Side-chain preferences of a minibinder against a Clostridium PilZ domain-containing protein

The target is a PilZ domain-containing protein from Clostridium, represented by this sequence: MMITLKKPEKFTKIQRRNFVRVYFLSNILFAVIGNKNGLLDINEDEITFDSGYALDLSAGGIRLSATRDLYLGDIIMMNIPVKEENLSLKGKVVRVEKDENNKGIYGICFIDIDNKTVDKIMRILFQIMREQRKLGIEGD

The starting design is a 78-residue minibinder: PPKLTPEQRARLSRPGERRLAAAVEGFAAHLAGRVVDGAFTVDEVIDEFAEFFPIYADYVRALLEWDVAELRRRRAAQ

Here is the predicted structure of the unmutated complex.
Amino acid sequence: MMITLKKPEKFTKIQRRNFVRVYFLSNILFAVIGNKNGLLDINEDEITFDSGYALDLSAGGIRLSATRDLYLGDIIMMNIPVKEENLSLKGKVVRVEKDENNKGIYGICFIDIDNKTVDKIMRILFQIMREQRKLGIEGD
Amino acid sequence: PPKLTPEQRARLSRPGERRLAAAVEGFAAHLAGRVVDGAFTVDEVIDEFAEFFPIYADYVRALLEWDVAELRRRRAAQ
């Protein structure tokens, strides 16, 4: 995904945030709470969390590897541990792919996220990038 | 809009520097909105984050000021 802000000669609007994606492998917990037709009618005490792996992170979303089948438009609640933080975020499945072993790889776009949380995620992303450069993982 | 100097562009020969420059540009775009909303001043942004992009700090300030001015102009026209 291109993360560079485009600067056309006629600067008319900023339509899309270009958030850097950082390679990030973390075990996360998530629960399906809705789909393209709306939120599911589920009791809070009956919410079952599944495990998966976040493959990368940006301020706007993650890629999620999981054995649980997810479908376009699914709404999920996620707990993402990163840098001594635990990010509790809501997301929507916007892309569905399969890996070579037929395991699901899902593009998740964060929804209902406020600007303070975006600020926090951006700080975390810069910390990760600085550490990756320090450890010789430059260029990625 | 501000552009990288020829010297800064020459430093982007390394892939890690290109990725950092792209992140800096996206970071400035986001924070310009936060400055216009009153969450930060430009000086506060640079003081808080310059350690993450020291070789691009002047560029980031210029880009941030340009984006802030653009957003304020758009809001005044509404």

The site combines a helical stretch of the target, from Asn115 to Arg133, with a loop and strand running from target Arg17 to Val22. Hydrophobic Met122, Phe126 and Met129 lie among charged Asp119, Arg123, Arg130 and Arg133. Below, residues numbered above 78 are the target's, and all others are the binder's unless marked as target residues. All structures and binding changes are computed rather than measured, and reflect how a model judges each variant's predicted interface. Each variant is compared with the baseline, the best design up to that point.

R34T replaces an arginine in the binder's second helix that rests against Asn115 and forms a salt bridge with Asp119. The result is a large predicted loss, and the binder can no longer be placed reliably. Threonine is short and uncharged, so it probably cannot maintain the link to the aspartate.

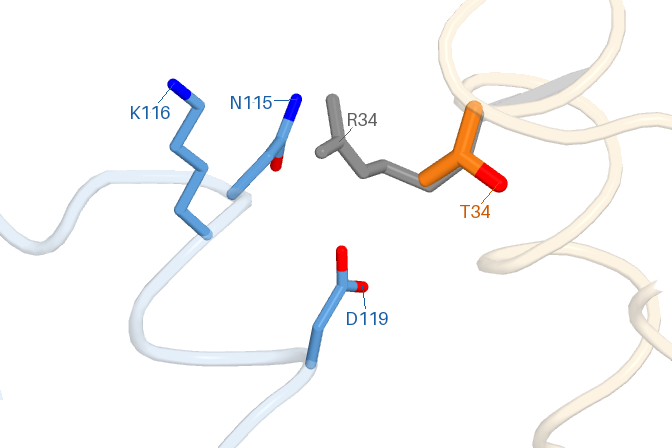
R34T overlaid on the earlier pose near Asn115, Lys116 and Asp119, with the old side chain gray, the new one orange and target residues blue. The close-ups each come from a single predicted structure, whose polar contacts are dashed; the discussion ignores those that don't recur across predictions.

V24F/W66R alters Val24, which touches Phe126 from the second helix, and Trp66, a fourth-helix residue with no consistent target partner. This variant is predicted to bind far more weakly. Its placement is too uncertain for contacts to explain why, although exchanging a large aromatic residue for a charged one could disturb the binder's own fold.

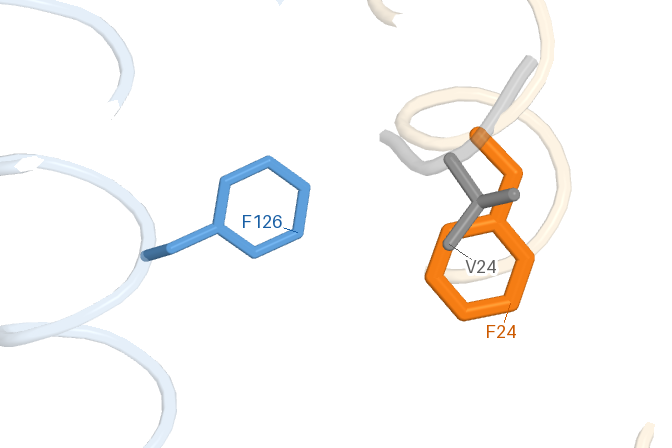
V24F overlaid on the earlier pose beside Phe126.

In A23S/F40L/E51K, the original Ala23 sits against target Val20, Phe126 and Met129, loop residue Phe40 touches Asp119, and Glu51 in the third helix pairs with Arg130. A large predicted loss follows, with no dependable binding arrangement. A hydroxyl in a hydrophobic patch, a smaller loop residue and a lysine facing an arginine could each contribute.

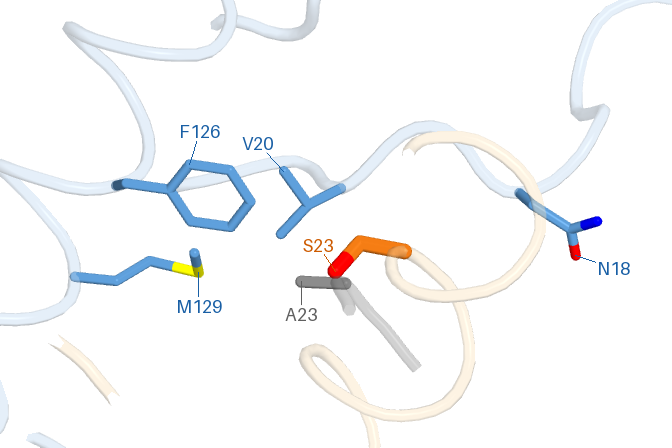
A23S among target Asn18, Val20, Phe126 and Met129.

E25M/R34L changes Glu25, which grazes target Thr4 from the second helix, together with the arginine that pairs with Asp119. Predicted binding is much weaker, and the model settles on no clear orientation. Leucine, like threonine, offers the aspartate no positive charge, which may account for both losses, though E25M is not tested alone.

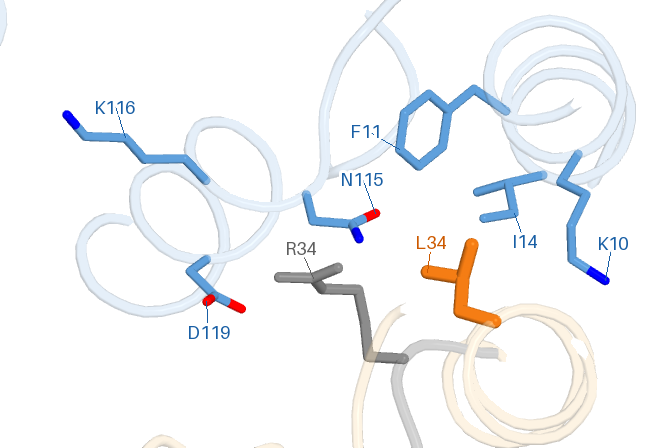
R34L with target Lys10, Phe11, Ile14, Asn115 and Asp119.

L31F exchanges a second-helix leucine that only just reaches Asp119. It gives a large predicted gain and becomes the baseline. Phe31 lies against both Asp119 and Met122, suggesting that the ring fills space that leucine leaves open. Elsewhere, Arg19 gains a salt bridge with Glu138 and Phe49 meets Phe126, while Glu17 loses its pairing with Arg133.

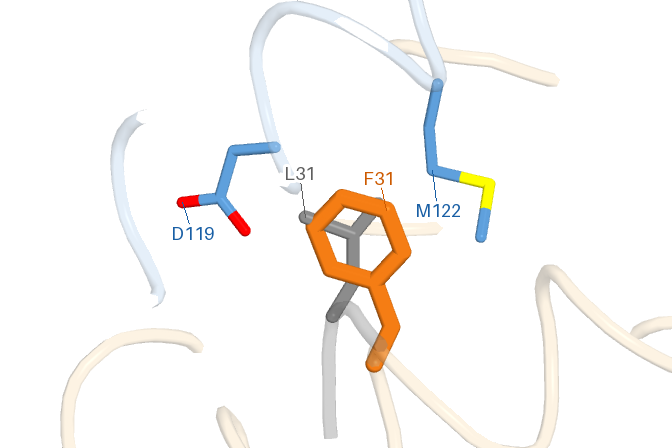
L31F beside Asp119 and Met122.

H30Y acts on the neighboring histidine, which touches Asn115, Val118 and Met122 and hydrogen-bonds to Asp119. Predicted binding is essentially unchanged, and His30 is retained. Tyrosine keeps the bond to Asp119 and reaches target Phe19 and the Asn115 backbone, but Arg34 packs less closely on Asp119, perhaps offsetting those additions.

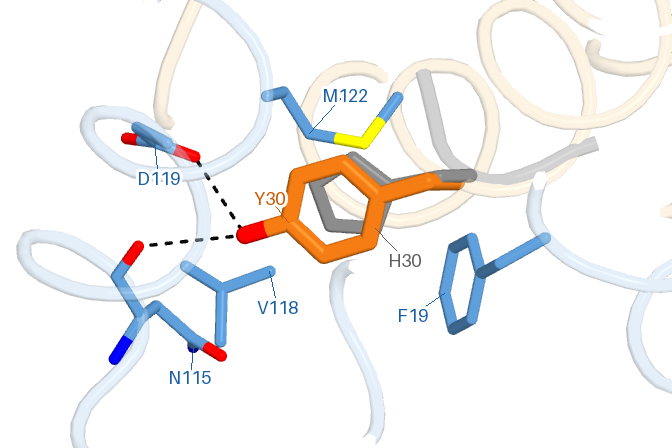
H30Y among target Phe19, Asn115, Val118, Asp119 and Met122.

F52L/Q78E replaces Phe52, which lies on Phe126, Gln127 and Arg130 from the third helix, and terminal Gln78, which brushes target Phe11. The prediction is about level, so the baseline stands. In a shifted pose, Leu52 keeps the same partners and adds a backbone hydrogen bond to Arg130. An aliphatic side chain therefore seems adequate here.

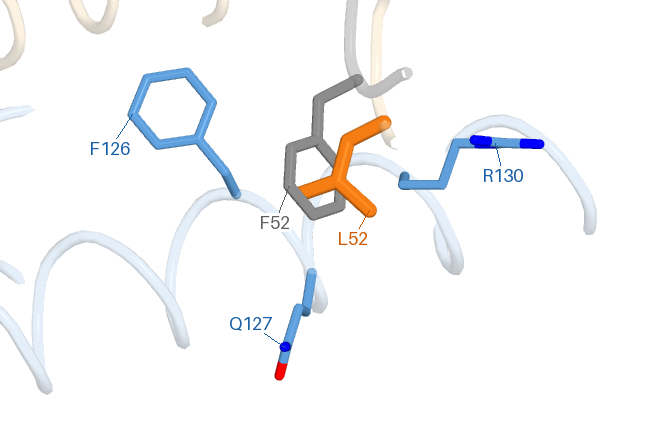
F52L beside Phe126, Gln127 and Arg130.

F49Y adds a hydroxyl to a third-helix ring that contacts Arg123 and Phe126. There is no appreciable predicted change, and the mutation is not kept. Tyr49 stays on Arg123 and trades its Phe126 contact for a hydrogen bond to the Asp119 backbone, apparently an even exchange.

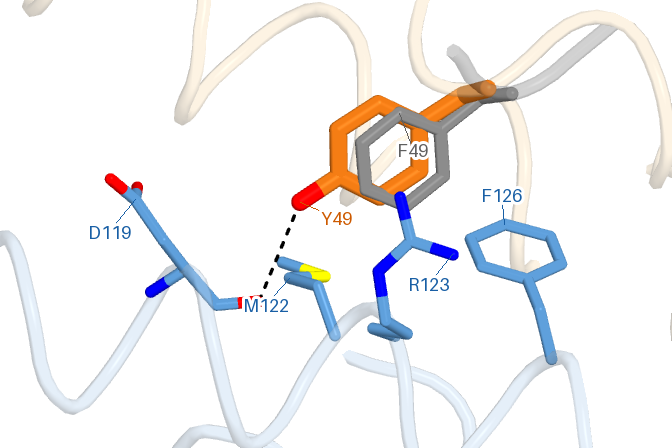
F49Y with Asp119, Met122, Arg123 and Phe126.

R74K substitutes a fourth-helix arginine that hydrogen-bonds to the backbone of target Lys10. The variant is predicted to bind about as tightly as the baseline, which stays in place. Lysine finds no lasting partner, implying that this peripheral bond contributes little.

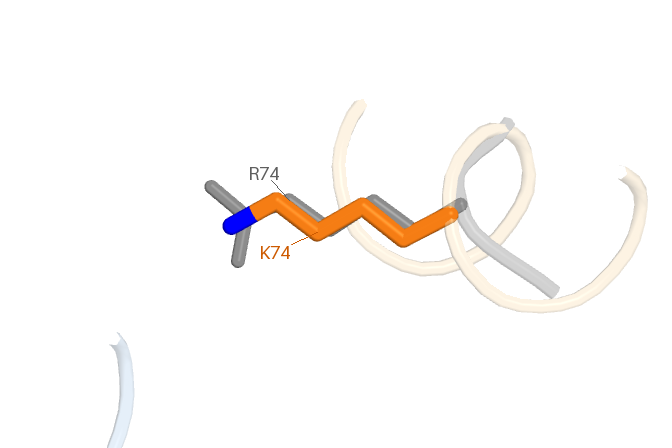
R74K, with the old binder overlaid on the new pose and no target residue close enough to draw.

A23V/R74E changes the same arginine along with the alanine facing target Val20, Phe126 and Met129. The pair produces a large predicted loss. Val23 keeps those neighbors and Glu74 touches target Lys13, but Arg19 leaves Met129 and Arg11 approaches the similarly charged Arg133. Branched valine may crowd a close fit, although the charge reversal could also matter.

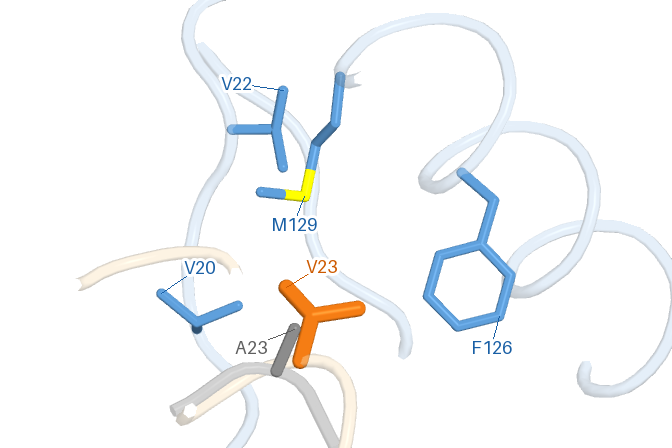
A23V among target Val20, Val22, Phe126 and Met129.

A22Y/F31L enlarges Ala22, which skims target Asn18 from the second helix, and restores leucine where Phe31 meets Asp119 and Met122. Binding is predicted to be far weaker. Tyr22 makes no stable contact, and Leu31 is left with only a glancing touch on Asp119. Given the effect of L31F alone, removal of that ring is the likely cause.

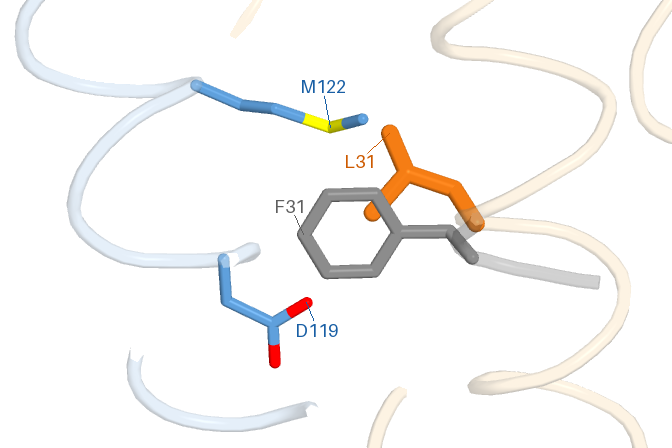
F31L beside Asp119 and Met122.

E25R/H30Y reverses the charge of Glu25, now at the fringe of target Arg16, and again replaces the histidine bonded to Asp119. The outcome is a predicted loss. Tyr30 preserves that bond, but Arg25 engages nothing consistently and the binder shifts, moving Leu20 from Phe126 to Met129. Since H30Y alone is neutral, E25R or the combination is implicated, possibly through repulsion from target Arg16.

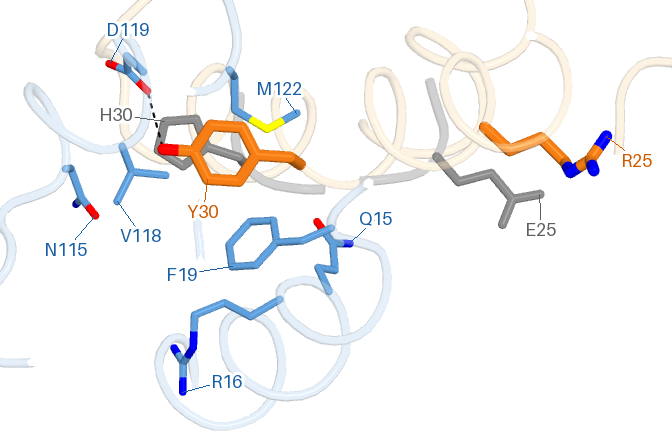
E25R/H30Y with target Arg16, Phe19, Asn115, Asp119 and Met122.

E17D/V24F/G26E lies entirely in the second helix. Beforehand, Val24 contacts Phe126, Glu17 scarcely reaches Arg133, and Gly26 brushes target Phe19 and Met122. The variant is predicted to bind more tightly, and all three mutations enter the baseline. Asp17 forms a salt bridge with Arg133, and Phe24 rests on Phe126. Glu26 pairs with target Arg16, lies along target Phe19 and hydrogen-bonds to the backbone of target Val20. The pose also shifts, bringing Phe53 onto Met129 and Arg130. Engaging the target loop plausibly helps, but no single mutation can be credited.

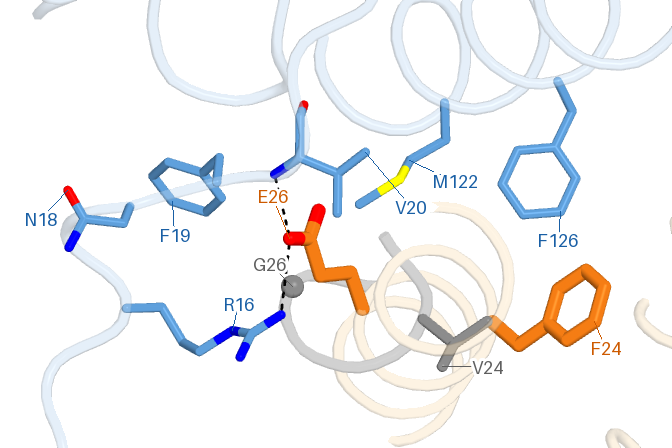
V24F/G26E with target Arg16, Phe19, Val20, Met122 and Phe126.

A22Y/I55E changes Ala22, now in marginal contact with target Arg16 and Val20, and Ile55, a loop residue without a regular target partner. This brings a predicted gain, and both mutations are carried forward. Glu55 forms a salt bridge with Arg133, whereas Tyr22 only grazes target Val20. The new charge pair is the likelier explanation, though it is not tested separately.

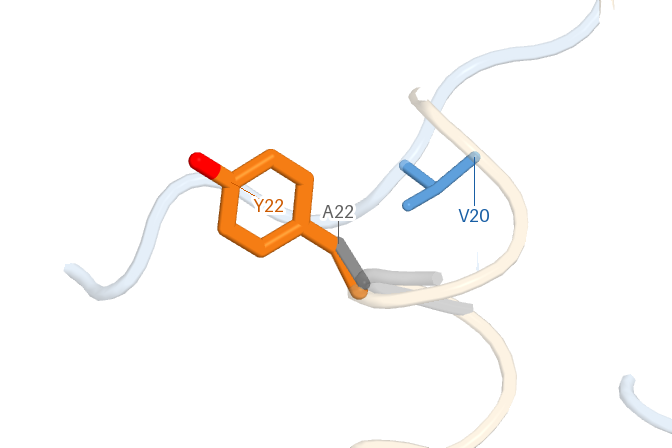
A22Y beside target Val20.

R19Q/F24V/R34Q removes the ring on Phe126, the salt bridge to Asp119, and Arg19, which lies across target Val20 and Met129 and hydrogen-bonds to Gln132. The predicted loss is large. Gln19 bonds instead to the backbone of target Arg21, Val24 falls short of Phe126, and Phe31 loses Met122. Gln34 still hydrogen-bonds to Asp119, but a neutral amide may be a poor substitute for the charge, consistent with the other replacements there.

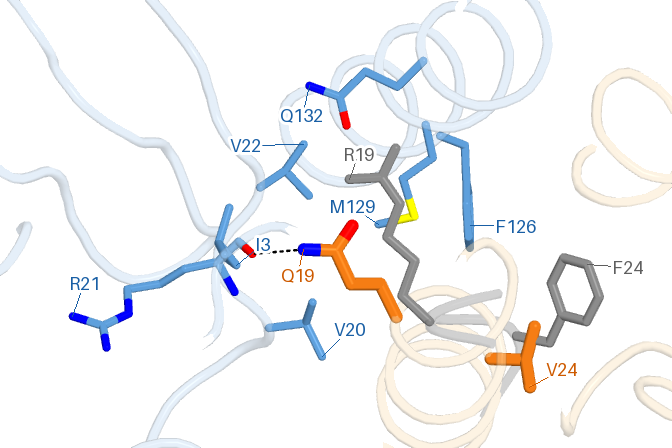
R19Q/F24V with target Val20, Arg21, Phe126, Met129 and Gln132.

E51A shortens a glutamate that, in this baseline, hydrogen-bonds to Arg130 through its own backbone. Predicted binding holds steady, and Glu51 remains. Alanine makes the same backbone bond, which probably explains why the side chain is dispensable.

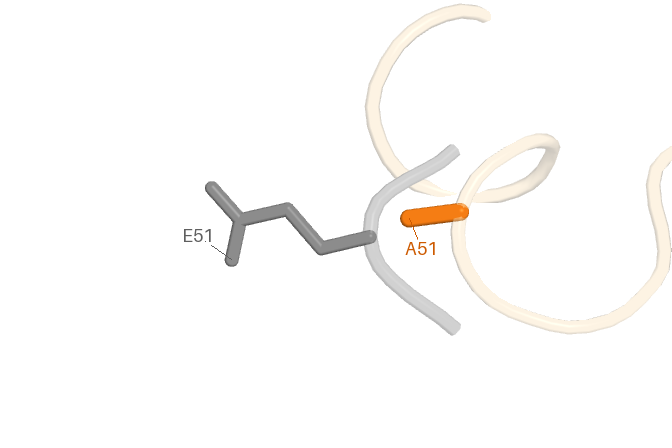
E51A, with no target residue close enough to draw.

F24T/F31L/E55D reduces the residues that contact Phe126, the Asp119 and Met122 patch, and Arg133, respectively. The variant is predicted to bind much more weakly. Thr24 still touches Phe126, but Leu31 loses Met122 and Asp55 forms no salt bridge despite keeping the charge. Insufficient reach at several positions is a reasonable reading.

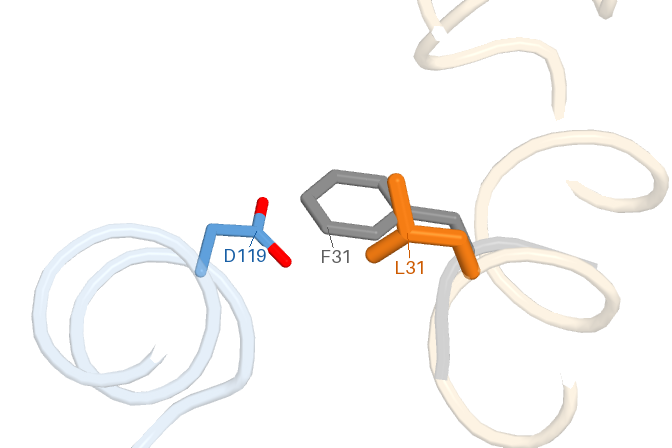
F31L near Asp119, with the old binder overlaid on the new pose.

F53L alters a loop phenylalanine set among Phe126, Met129, Arg130 and Arg133. This single mutation causes a large predicted loss. Leucine retains Phe126 and Arg133 but gives up Met129 and Arg130, suggesting that a broad ring is needed to span this surface.

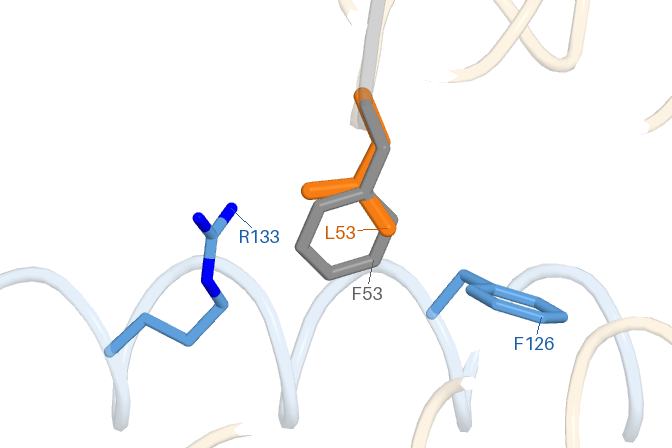
F53L near Phe126 and Arg133, with the old binder overlaid on the new pose.

A23R/E55Y replaces the alanine against target Val20, Phe126 and Met129 and the glutamate paired with Arg133. Predicted binding falls sharply. Arg23 keeps its neighbors and bonds to the backbone of target Val20, yet Arg19 loses Met129 and Gln132, and Tyr55 has no stable partner. Crowding at position 23 and the missing salt bridge may both contribute.

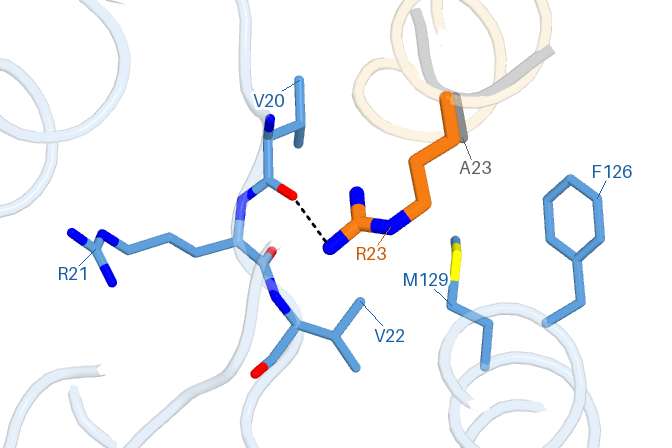
A23R among target Val20, Arg21, Val22, Phe126 and Met129.

The best design overall carries E17D/A22Y/V24F/G26E/L31F/I55E. Its interface is modelled with confidence, and it is predicted to bind far more tightly than the starting design.

Its sequence is: PPKLTPEQRARLSRPGDRRLAYAFEEFAAHFAGRVVDGAFTVDEVIDEFAEFFPEYADYVRALLEWDVAELRRRRAAQ

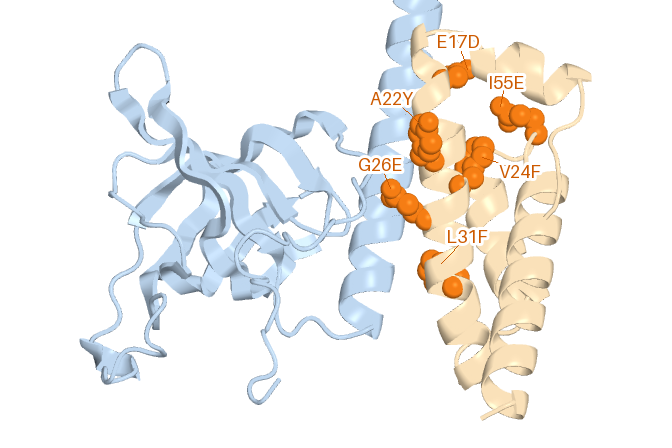
The final complex, with the target pale blue, the binder pale orange and side chains that differ from the start as orange spheres.

Against this target, the predictions favor aromatic packing along the target helix, with complementary charges at either end. The clearest evidence, from single mutations, supports Phe31 against Asp119 and Met122, Phe53 across Met129 and Arg130, and Arg34 paired with Asp119. Combined mutations lend less direct support to Asp17 and Glu55 at Arg133, Phe24 on Phe126, and Glu26 along the target loop. Position 23 appears best left as a small, nonpolar alanine, although every replacement there comes with other mutations.

The predictions tolerate tyrosine at positions 30 and 49, alanine at 51, leucine at 52 and lysine at 74, without rewarding them. They disfavor leucine at 31 or 53 and an uncharged residue at 34, and probably also a larger side chain at 23, a positive charge at 25, or a residue at 55 that cannot pair with Arg133.